# A minibinder against a bacterial DUF4411 domain-containing protein

## The starting design and its pose

The target is a bacterial DUF4411 domain-containing protein, or possibly one domain of it, and the binder is a 65-residue minibinder. All structures and binding effects here are computed rather than measured, and may be mistaken.

Target sequence: MSDAPRRPLYAVDTNVFMDWQFRYYPTDIFSSLIERVDALVAEQRFCSPALVDEELRKVGTPELIAWSDAHTSIWVPNAEVLAAALTIQSRFPGLLDPKSEFDEADAYVIALAQLRDGIVVTQETSASEKRKPARPMYIPDVCRELGVHCITLQGLMRREGWKL

Starting design: VELSPEEEAELRRRIRRLVERDFRDFDPDDPRFERLLELLERGEPGSPRLREMARIFREVFREAQ

Computed backbone of the complex, before any changes:
């Protein structure tokens, strides 16, 4: 049994993959970002529920989908997180938006972080930070209630010490 | 507390879809399925909805055999 400190696992929301893709266009400057993400994936510290992959395939570019196909170890089977995700949805029904396909995975991402003592990574802001929130709760709000760490992609870069 | 017949039917439809999406390849004796049910039953203390979901999951999974 190892007593060494564990580096945190990141449970990554759909909008992080989408934002990462748009920032990816200047390849000379951002080639090290791909390598740094690949290293986290290889360490099994950059993970998402398979439901996130399903959402990405509905709206993502062919390049992102091809990247997803090349990094299958990211995707955690939905069944592994389902009970925790349903519990979160039952406790926080305001998180649900049945009309938004991108919000369907929210509870699964939080559940993954909760089960594996990880950090949620999302670009979403809390309800109080929005001008006209469509729902009473968003991922950061639920994370705060559960005591789950919640950061942005920039926050992940800062924690890992990535300098571009 | 108690589900109406309409509420139970809707919950059963949702659970059937989850079983089809997430448990399609599970063996009916797979211990991971029993673990799911145990976690749902322990989820929110005093949540009869989660207990009803666990019961319905078991029924639906048996039907899919």
């Amino acid at each position: 049994m190892s007593d060494a400190p564990r580096r945190p696992l990141y449970a990554v929301d759909t909008n992080v993959f989408m934002d990462w893709q748009f920032r990816y266009y200047p390849t000379d400057i951002f080639s090290s970002l791909i390598e740094r993400v690949d290293a986290l994936v290889a360490e099994q510290r950059f993970c998402s529920p398979a439901l996130v992959d399903e959402e990405l395939r509905k709206v993502g570019t062919p390049e992102l989908i091809a990247w997803s196909d090349a990094h299958t170890s990211i995707w955690v089977p939905n069944a592994e997180v389902l009970a925790a995700a349903l519990t979160i949805q039952s406790r926080f029904p305001g998180l649900l938006d049945p009309k938004s396909e991108f919000d369907e995975a929210d509870a699964y991402v939080i559940a993954l972080a909760q089960l594996r003592d990880g950090i949620v990574v999302t670009q979403e802001t809390s309800a109080s930070e929005k001008r006209k929130p469509a729902r009473p709760m968003y991922i950061p709000d639920v994370c705060r209630e559960l005591g789950v760490h919640c950061i942005t992609l920039q926050g992940l870069m800062r924690r890992e010490g990535w300098k571009l | 507390v108690e589900l109406s017949p309409e509420e139970e039917a809707e919950l059963r439809r949702r659970i059937r879809r989850l079983v089809e999406r997430d448990f399609r390849d599970f063996d009916p004796d797979d211990p991971r399925f029993e673990r799911l049910l145990e976690l749902l039953e322990r989820g929110e203390p005093g949540s009869p909805r989660l207990r009803e979901m666990a019961r319905i999951f078991r029924e639906v999974f048996r039907e899919a055999q």

The binder's three helices gather around a target helix that presents A79, L82, A83, L86 and T87. Binder residues L18 (helix 1), F23 and F26 (the following loop), L36, L39 and L40 (helix 2), and L50, M53 and F57 (helix 3) cover this largely nonpolar surface. At one edge, binder R21 and D22 hydrogen-bond to target Y108 and N78, respectively. At the other, binder E44 lies against target R91.

All edits are to the binder. Each is made on the working design, the best so far, and judged against it.

## Helix 3 and the loop leading into it

Benchmarked against the starting design, the E44D/S47N variant ranks far higher for predicted binding. In the loop, the shorter D44 keeps the contact with target R91, while N47 hydrogen-bonds to target S90, which serine only grazed. Binder R14 also gains a hydrogen bond to target Q89. Better polar pairing at this edge may explain the gain, though neither edit can be credited alone. Both enter the working design.

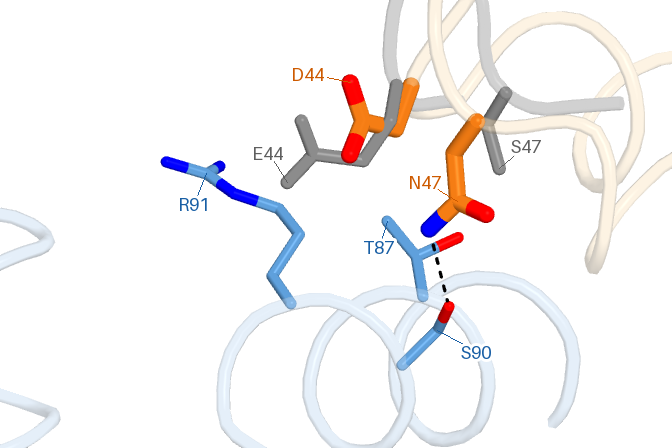
E44D/S47N near target T87, S90 and R91, with old side chains in gray, new ones in orange and target residues in blue. Here and below, any dashes link polar atoms that lie close in one sampled model; the description keeps to bonds found in a majority of the models.

For L50F, in helix 3, predicted binding moves sharply downward. Leucine rests against target T87 and S90, and phenylalanine keeps both while also reaching L86. The added contact does not account for the loss, but the rigid ring may fit the space poorly. L50 stays.

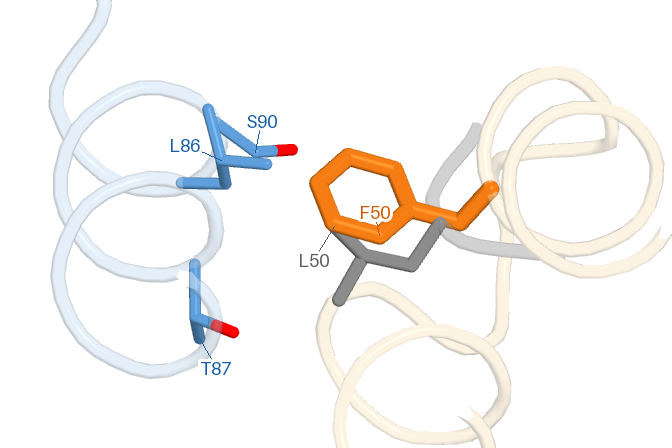
L50F beside target L86, T87 and S90.

The model suggests that M53R leaves affinity much lower than before. Methionine in helix 3 lies against target L86, whereas the arginine design cannot be placed reliably on the target. Burying a charge beside that leucine is a likely cost, and M53 is kept.

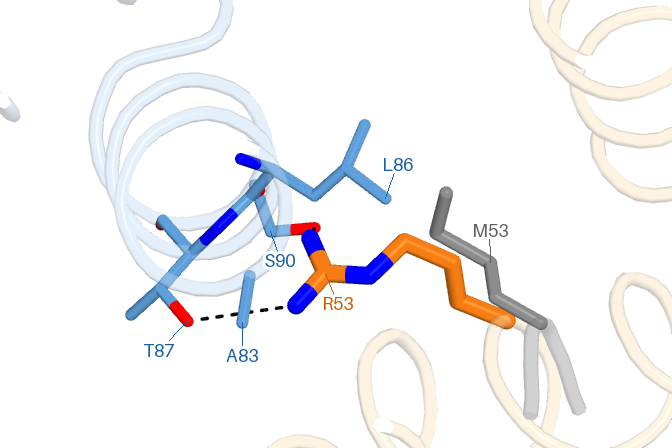
M53R with target A83, L86, T87 and S90.

## Helix 1 and its neighbours

Introducing L18I/L40E gives much looser predicted binding. In the working design, L18 meets target L82 and L86, and L40 meets A83 and L86. The pose now shifts, leaving I18 just brushing target Y108 and E40 against A84 and T87. Binder M53 reaches target S90, but binder R14, R21 and D44 lose their contacts with target Q89, L51 and R91, respectively. Either the altered branching at 18 or the charge at 40 could disturb the nonpolar contact, and neither edit is retained.

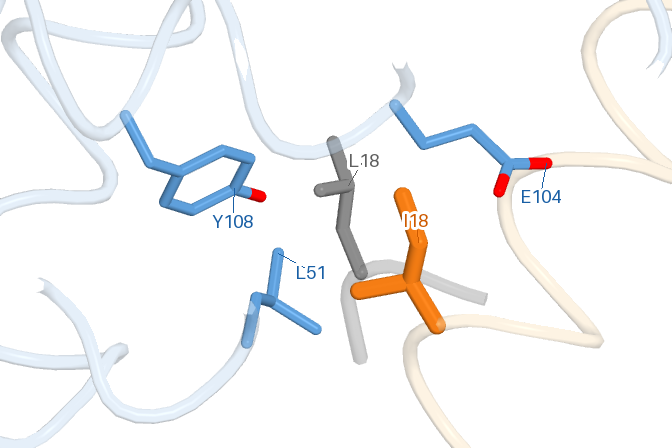
L18I near target L51, E104 and Y108, with the old binder laid onto the new pose.

Compared with the working design, R21Q ranks lower for predicted binding. Arginine lies along target L51 and E54, forms a salt bridge with E104 and hydrogen-bonds to Y108. Glutamine, shorter and neutral, holds no stable contact, and binder L18 and F26 also lose touch with target L86 and A79. This acidic patch appears to favor a long, positive side chain, so R21 remains.

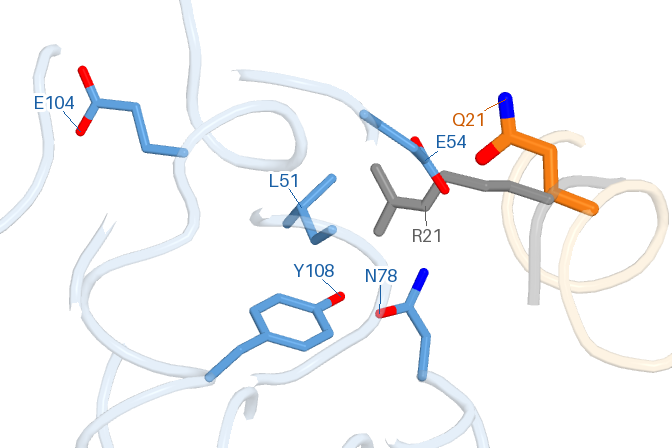
R21Q among target L51, E54, N78, E104 and Y108.

With D22R, the computed direction for binding is steeply downward. Aspartate sits against target N78 and hydrogen-bonds to both N78 and Y108, while the arginine design yields no dependable pose. Replacing a compact hydrogen-bond acceptor with a long, positive donor plausibly spoils this pairing. The edit is dropped.

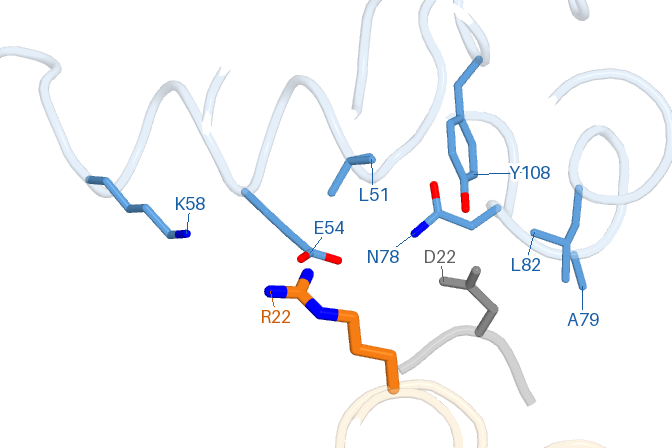
D22R laid onto the earlier design's pose, with target L51, E54, K58, N78, A79, L82 and Y108.

Modelling indicates that D22S leaves affinity far lower than before, again without a well-defined pose. Excess bulk therefore cannot be the whole explanation at this position. Serine can hydrogen-bond, but probably lacks the reach and charge with which aspartate engages target N78 and Y108. D22 stays.

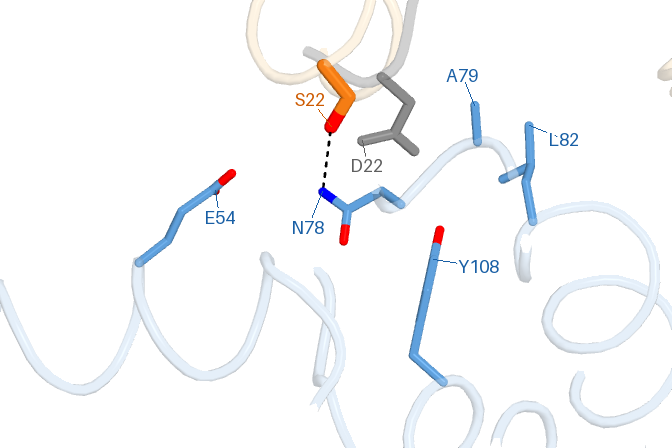
D22S with target E54, N78, A79, L82 and Y108.

If we introduce F26L, in the loop after helix 1, we expect looser binding. Phenylalanine covers target A79, but leucine makes no lasting target contact. The salt bridge from binder R21 to target E104 and the contact of binder F57 with target L82 also disappear, suggesting that the ring helps seat the wider interface. F26 is kept.

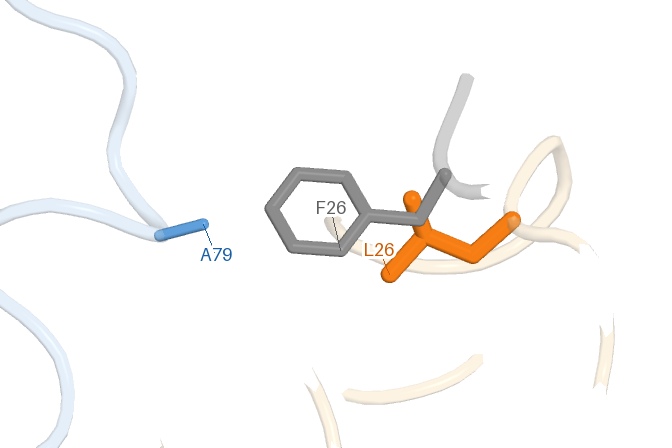
F26L beside target A79.

Set against the working design, F26Y ranks about equally for predicted binding. Tyrosine only skims target A79, so close contact there does not by itself explain the ranking. Together with the leucine result, this suggests that an aromatic ring is the useful feature. The working design retains phenylalanine.

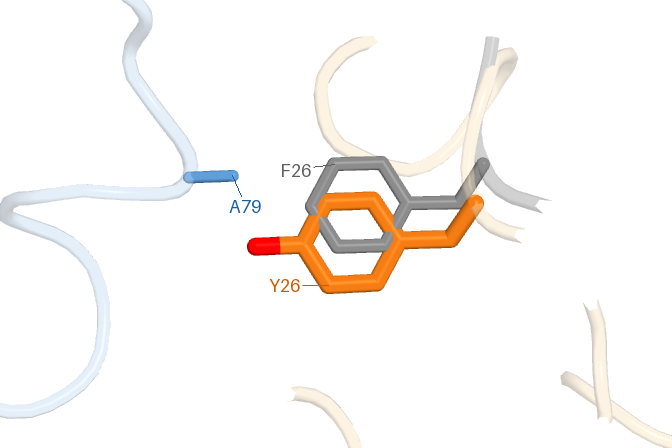
F26Y beside target A79.

## The target-facing side of helix 3

For R49E, predicted binding moves upward. Arginine has only marginal contact with target S90, whereas glutamate hydrogen-bonds to it. A carboxylate is a good acceptor for the serine hydroxyl, and the charge reversal may also suit the nearby target R91, although no such contact is seen. R49E joins the working design.

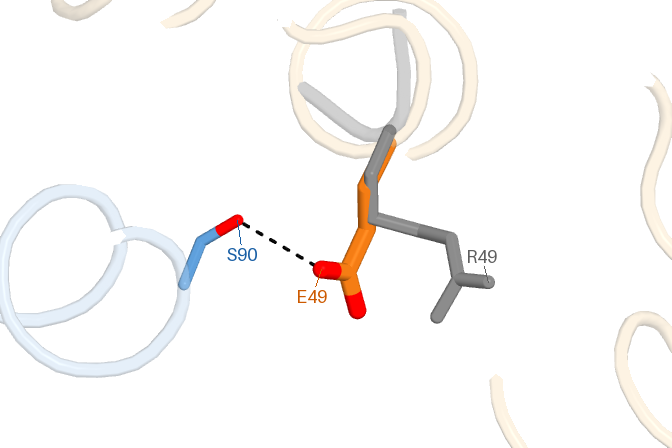
R49E beside target S90.

The model suggests that E49N/F57A leaves affinity much lower than before, and the complex has no trustworthy pose. The edits replace the glutamate bonded to target S90 and remove the ring covering target L82 and L86. A cavity over those leucines would plausibly be costly, but the two effects cannot be separated. Both edits are discarded.

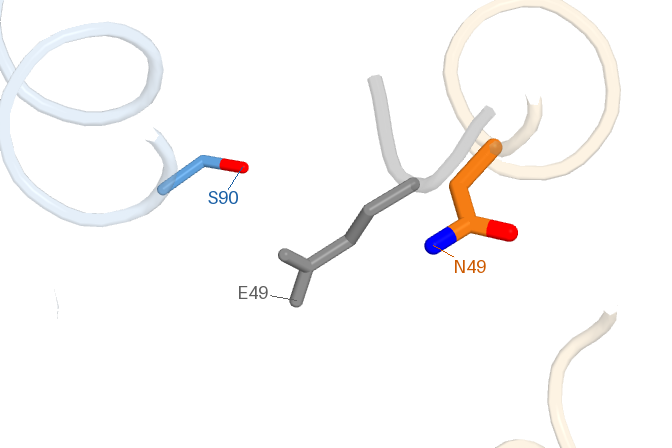
E49N near target S90, with the variant laid onto the earlier design's pose.

Introducing L50V produces much looser modelled binding. Valine keeps target T87 but no longer reaches S90, and binder R21 loses target L51 across the interface. Since both a larger and a smaller nonpolar residue fare badly, position 50 seems to need leucine's particular size and shape. L50 remains.

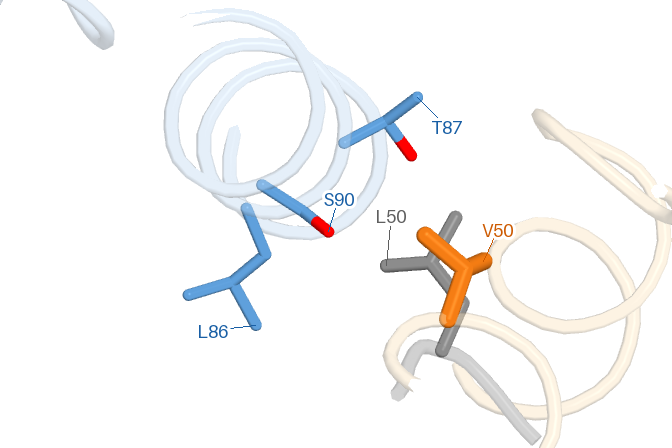
L50V beside target L86, T87 and S90.

## The junction of helix 1 and its loop

Benchmarked against the working design, L18K/F23E ranks far lower for predicted binding and cannot be positioned with confidence. L18 lies against target L82 and L86, and F23 against A79 and L82. Both edits put charges where nonpolar groups sat, probably at a cost in lost water interactions, though their individual shares are unknown. Neither is kept.

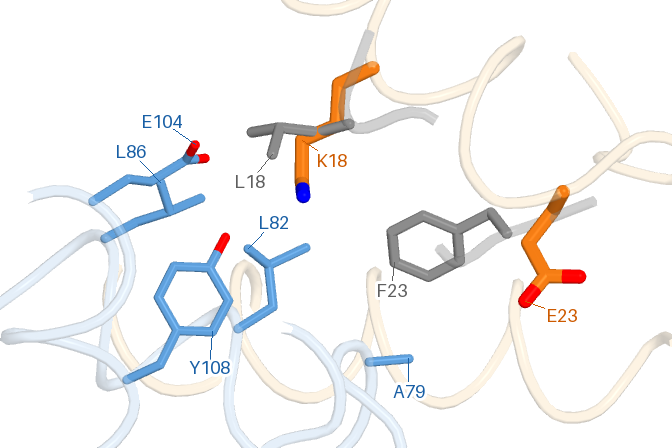
L18K/F23E laid onto the earlier design's pose, with target A79, L82, L86, E104 and Y108.

With D22Q, the predicted trend in binding is strongly downward. Aspartate in the current working design hydrogen-bonds to target N78, while glutamine still touches N78 but bonds to Y108 instead. Binder L11 and R14 now meet target F102, and binder R13 forms a salt bridge with target E101. Meanwhile, binder R14, L18 and R21 lose target Q89, L82 and L51, respectively. The longer, neutral side chain appears to reseat helix 1, and the new contacts seem not to compensate. D22 stays.

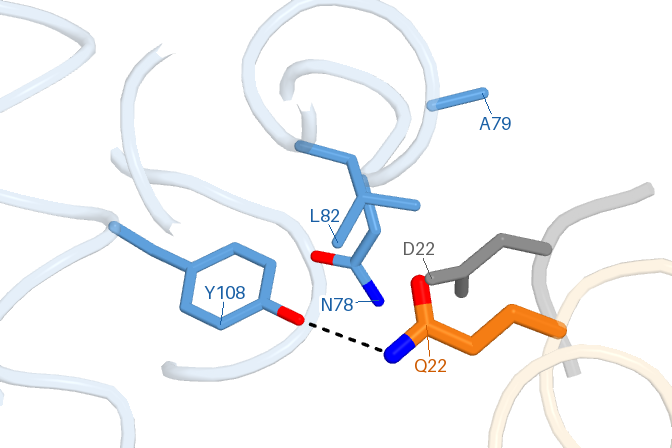
D22Q with target N78, A79, L82 and Y108.

## Helix 2 and the surface around target L86

Modelling suggests that L40F leaves affinity far lower than before. Phenylalanine meets the same target residues as leucine, A83 and L86, and the only contact lost is between binder R21 and target L51. The contacts explain little here, although the ring may be too bulky. L40 is retained.

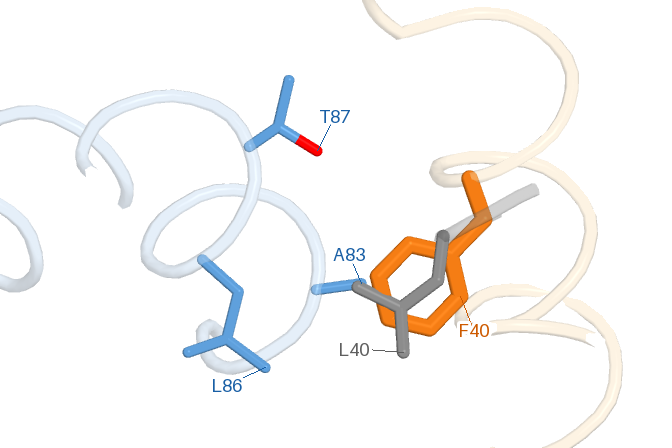
L40F against target A83, L86 and T87.

If we introduce L36F, we expect much tighter binding. Leucine touches target L82 and A83, and phenylalanine extends this coverage to L86. Binder D22 regains its hydrogen bond to target Y108, while binder L18, L39 and L50 give up close contact with target L82, A83 and S90, respectively. The ring probably fills space over the nonpolar patch that leucine left open. L36F enters the working design.

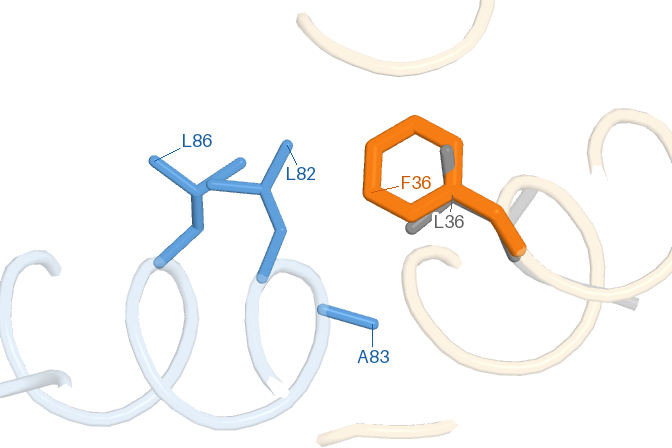
L36F against target L82, A83 and L86.

Relative to the working design, L40D ranks far lower for predicted binding and gives no reliable pose. Aspartate would put a charge where leucine meets target A83 and L86, whose side chains cannot pair with it. Given the phenylalanine result, this position appears sensitive to both shape and polarity. L40 stays.

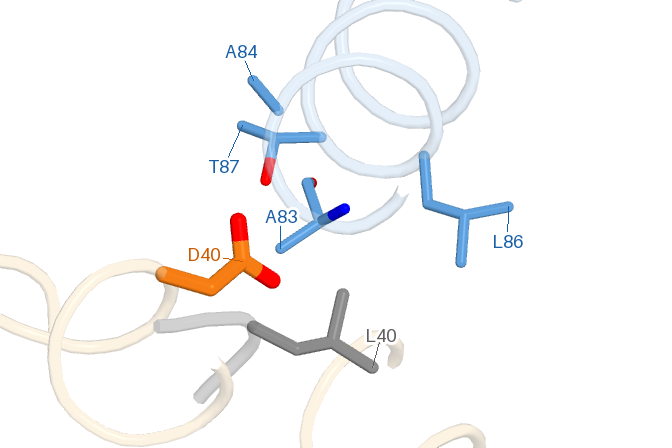
L40D laid onto the earlier design's pose, with target A83, A84, L86 and T87.

For R14Y/L39F, predicted binding shows essentially no change. Tyrosine in helix 1 preserves the hydrogen bond to target Q89 and adds contact with L86, while F39, like leucine, only grazes target A83. Both positions may be tolerant, though opposing effects could cancel. The edits are not carried forward.

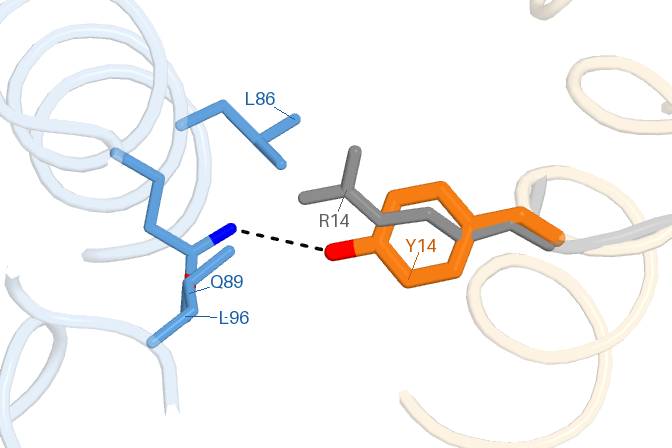
R14Y with target L86, Q89 and L96.

## The complete interface

The best design overall is L36F/E44D/S47N/R49E. It ranks far above the starting design for predicted binding, and its interface is modelled with confidence.

Final design: VELSPEEEAELRRRIRRLVERDFRDFDPDDPRFERFLELLERGDPGNPELREMARIFREVFREAQ

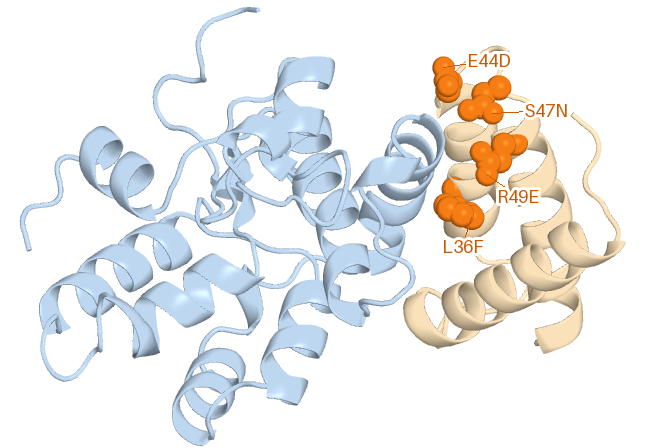
The final complex, with the target in pale blue, the binder in pale orange and side chains that differ from the start as orange spheres.

The predictions favor a closely fitted nonpolar cover over target A79, L82, A83, L86 and T87. On the binder, this means phenylalanine at 36, leucine at 40 and 50, and an aromatic ring at 26. F23 and F57 also carry this surface, although they were changed only alongside other edits. Extra bulk is favored at 36 but not at 40 or 50, and every design that places a charge in this region, at 18, 23, 40 or 53, is predicted to bind far less well.

At one edge, the predictions favor binder R21 for its reach and charge toward target E104 and Y108, and binder D22 for its compact carboxylate at target N78 and Y108. At the other, they favor hydrogen-bonding partners for target S90, supplied by binder N47 and E49, with binder D44 beside target R91 and binder R14 bonded to target Q89. They argue against replacing R21 or D22, shrinking L50, or trading this arrangement for new peripheral contacts.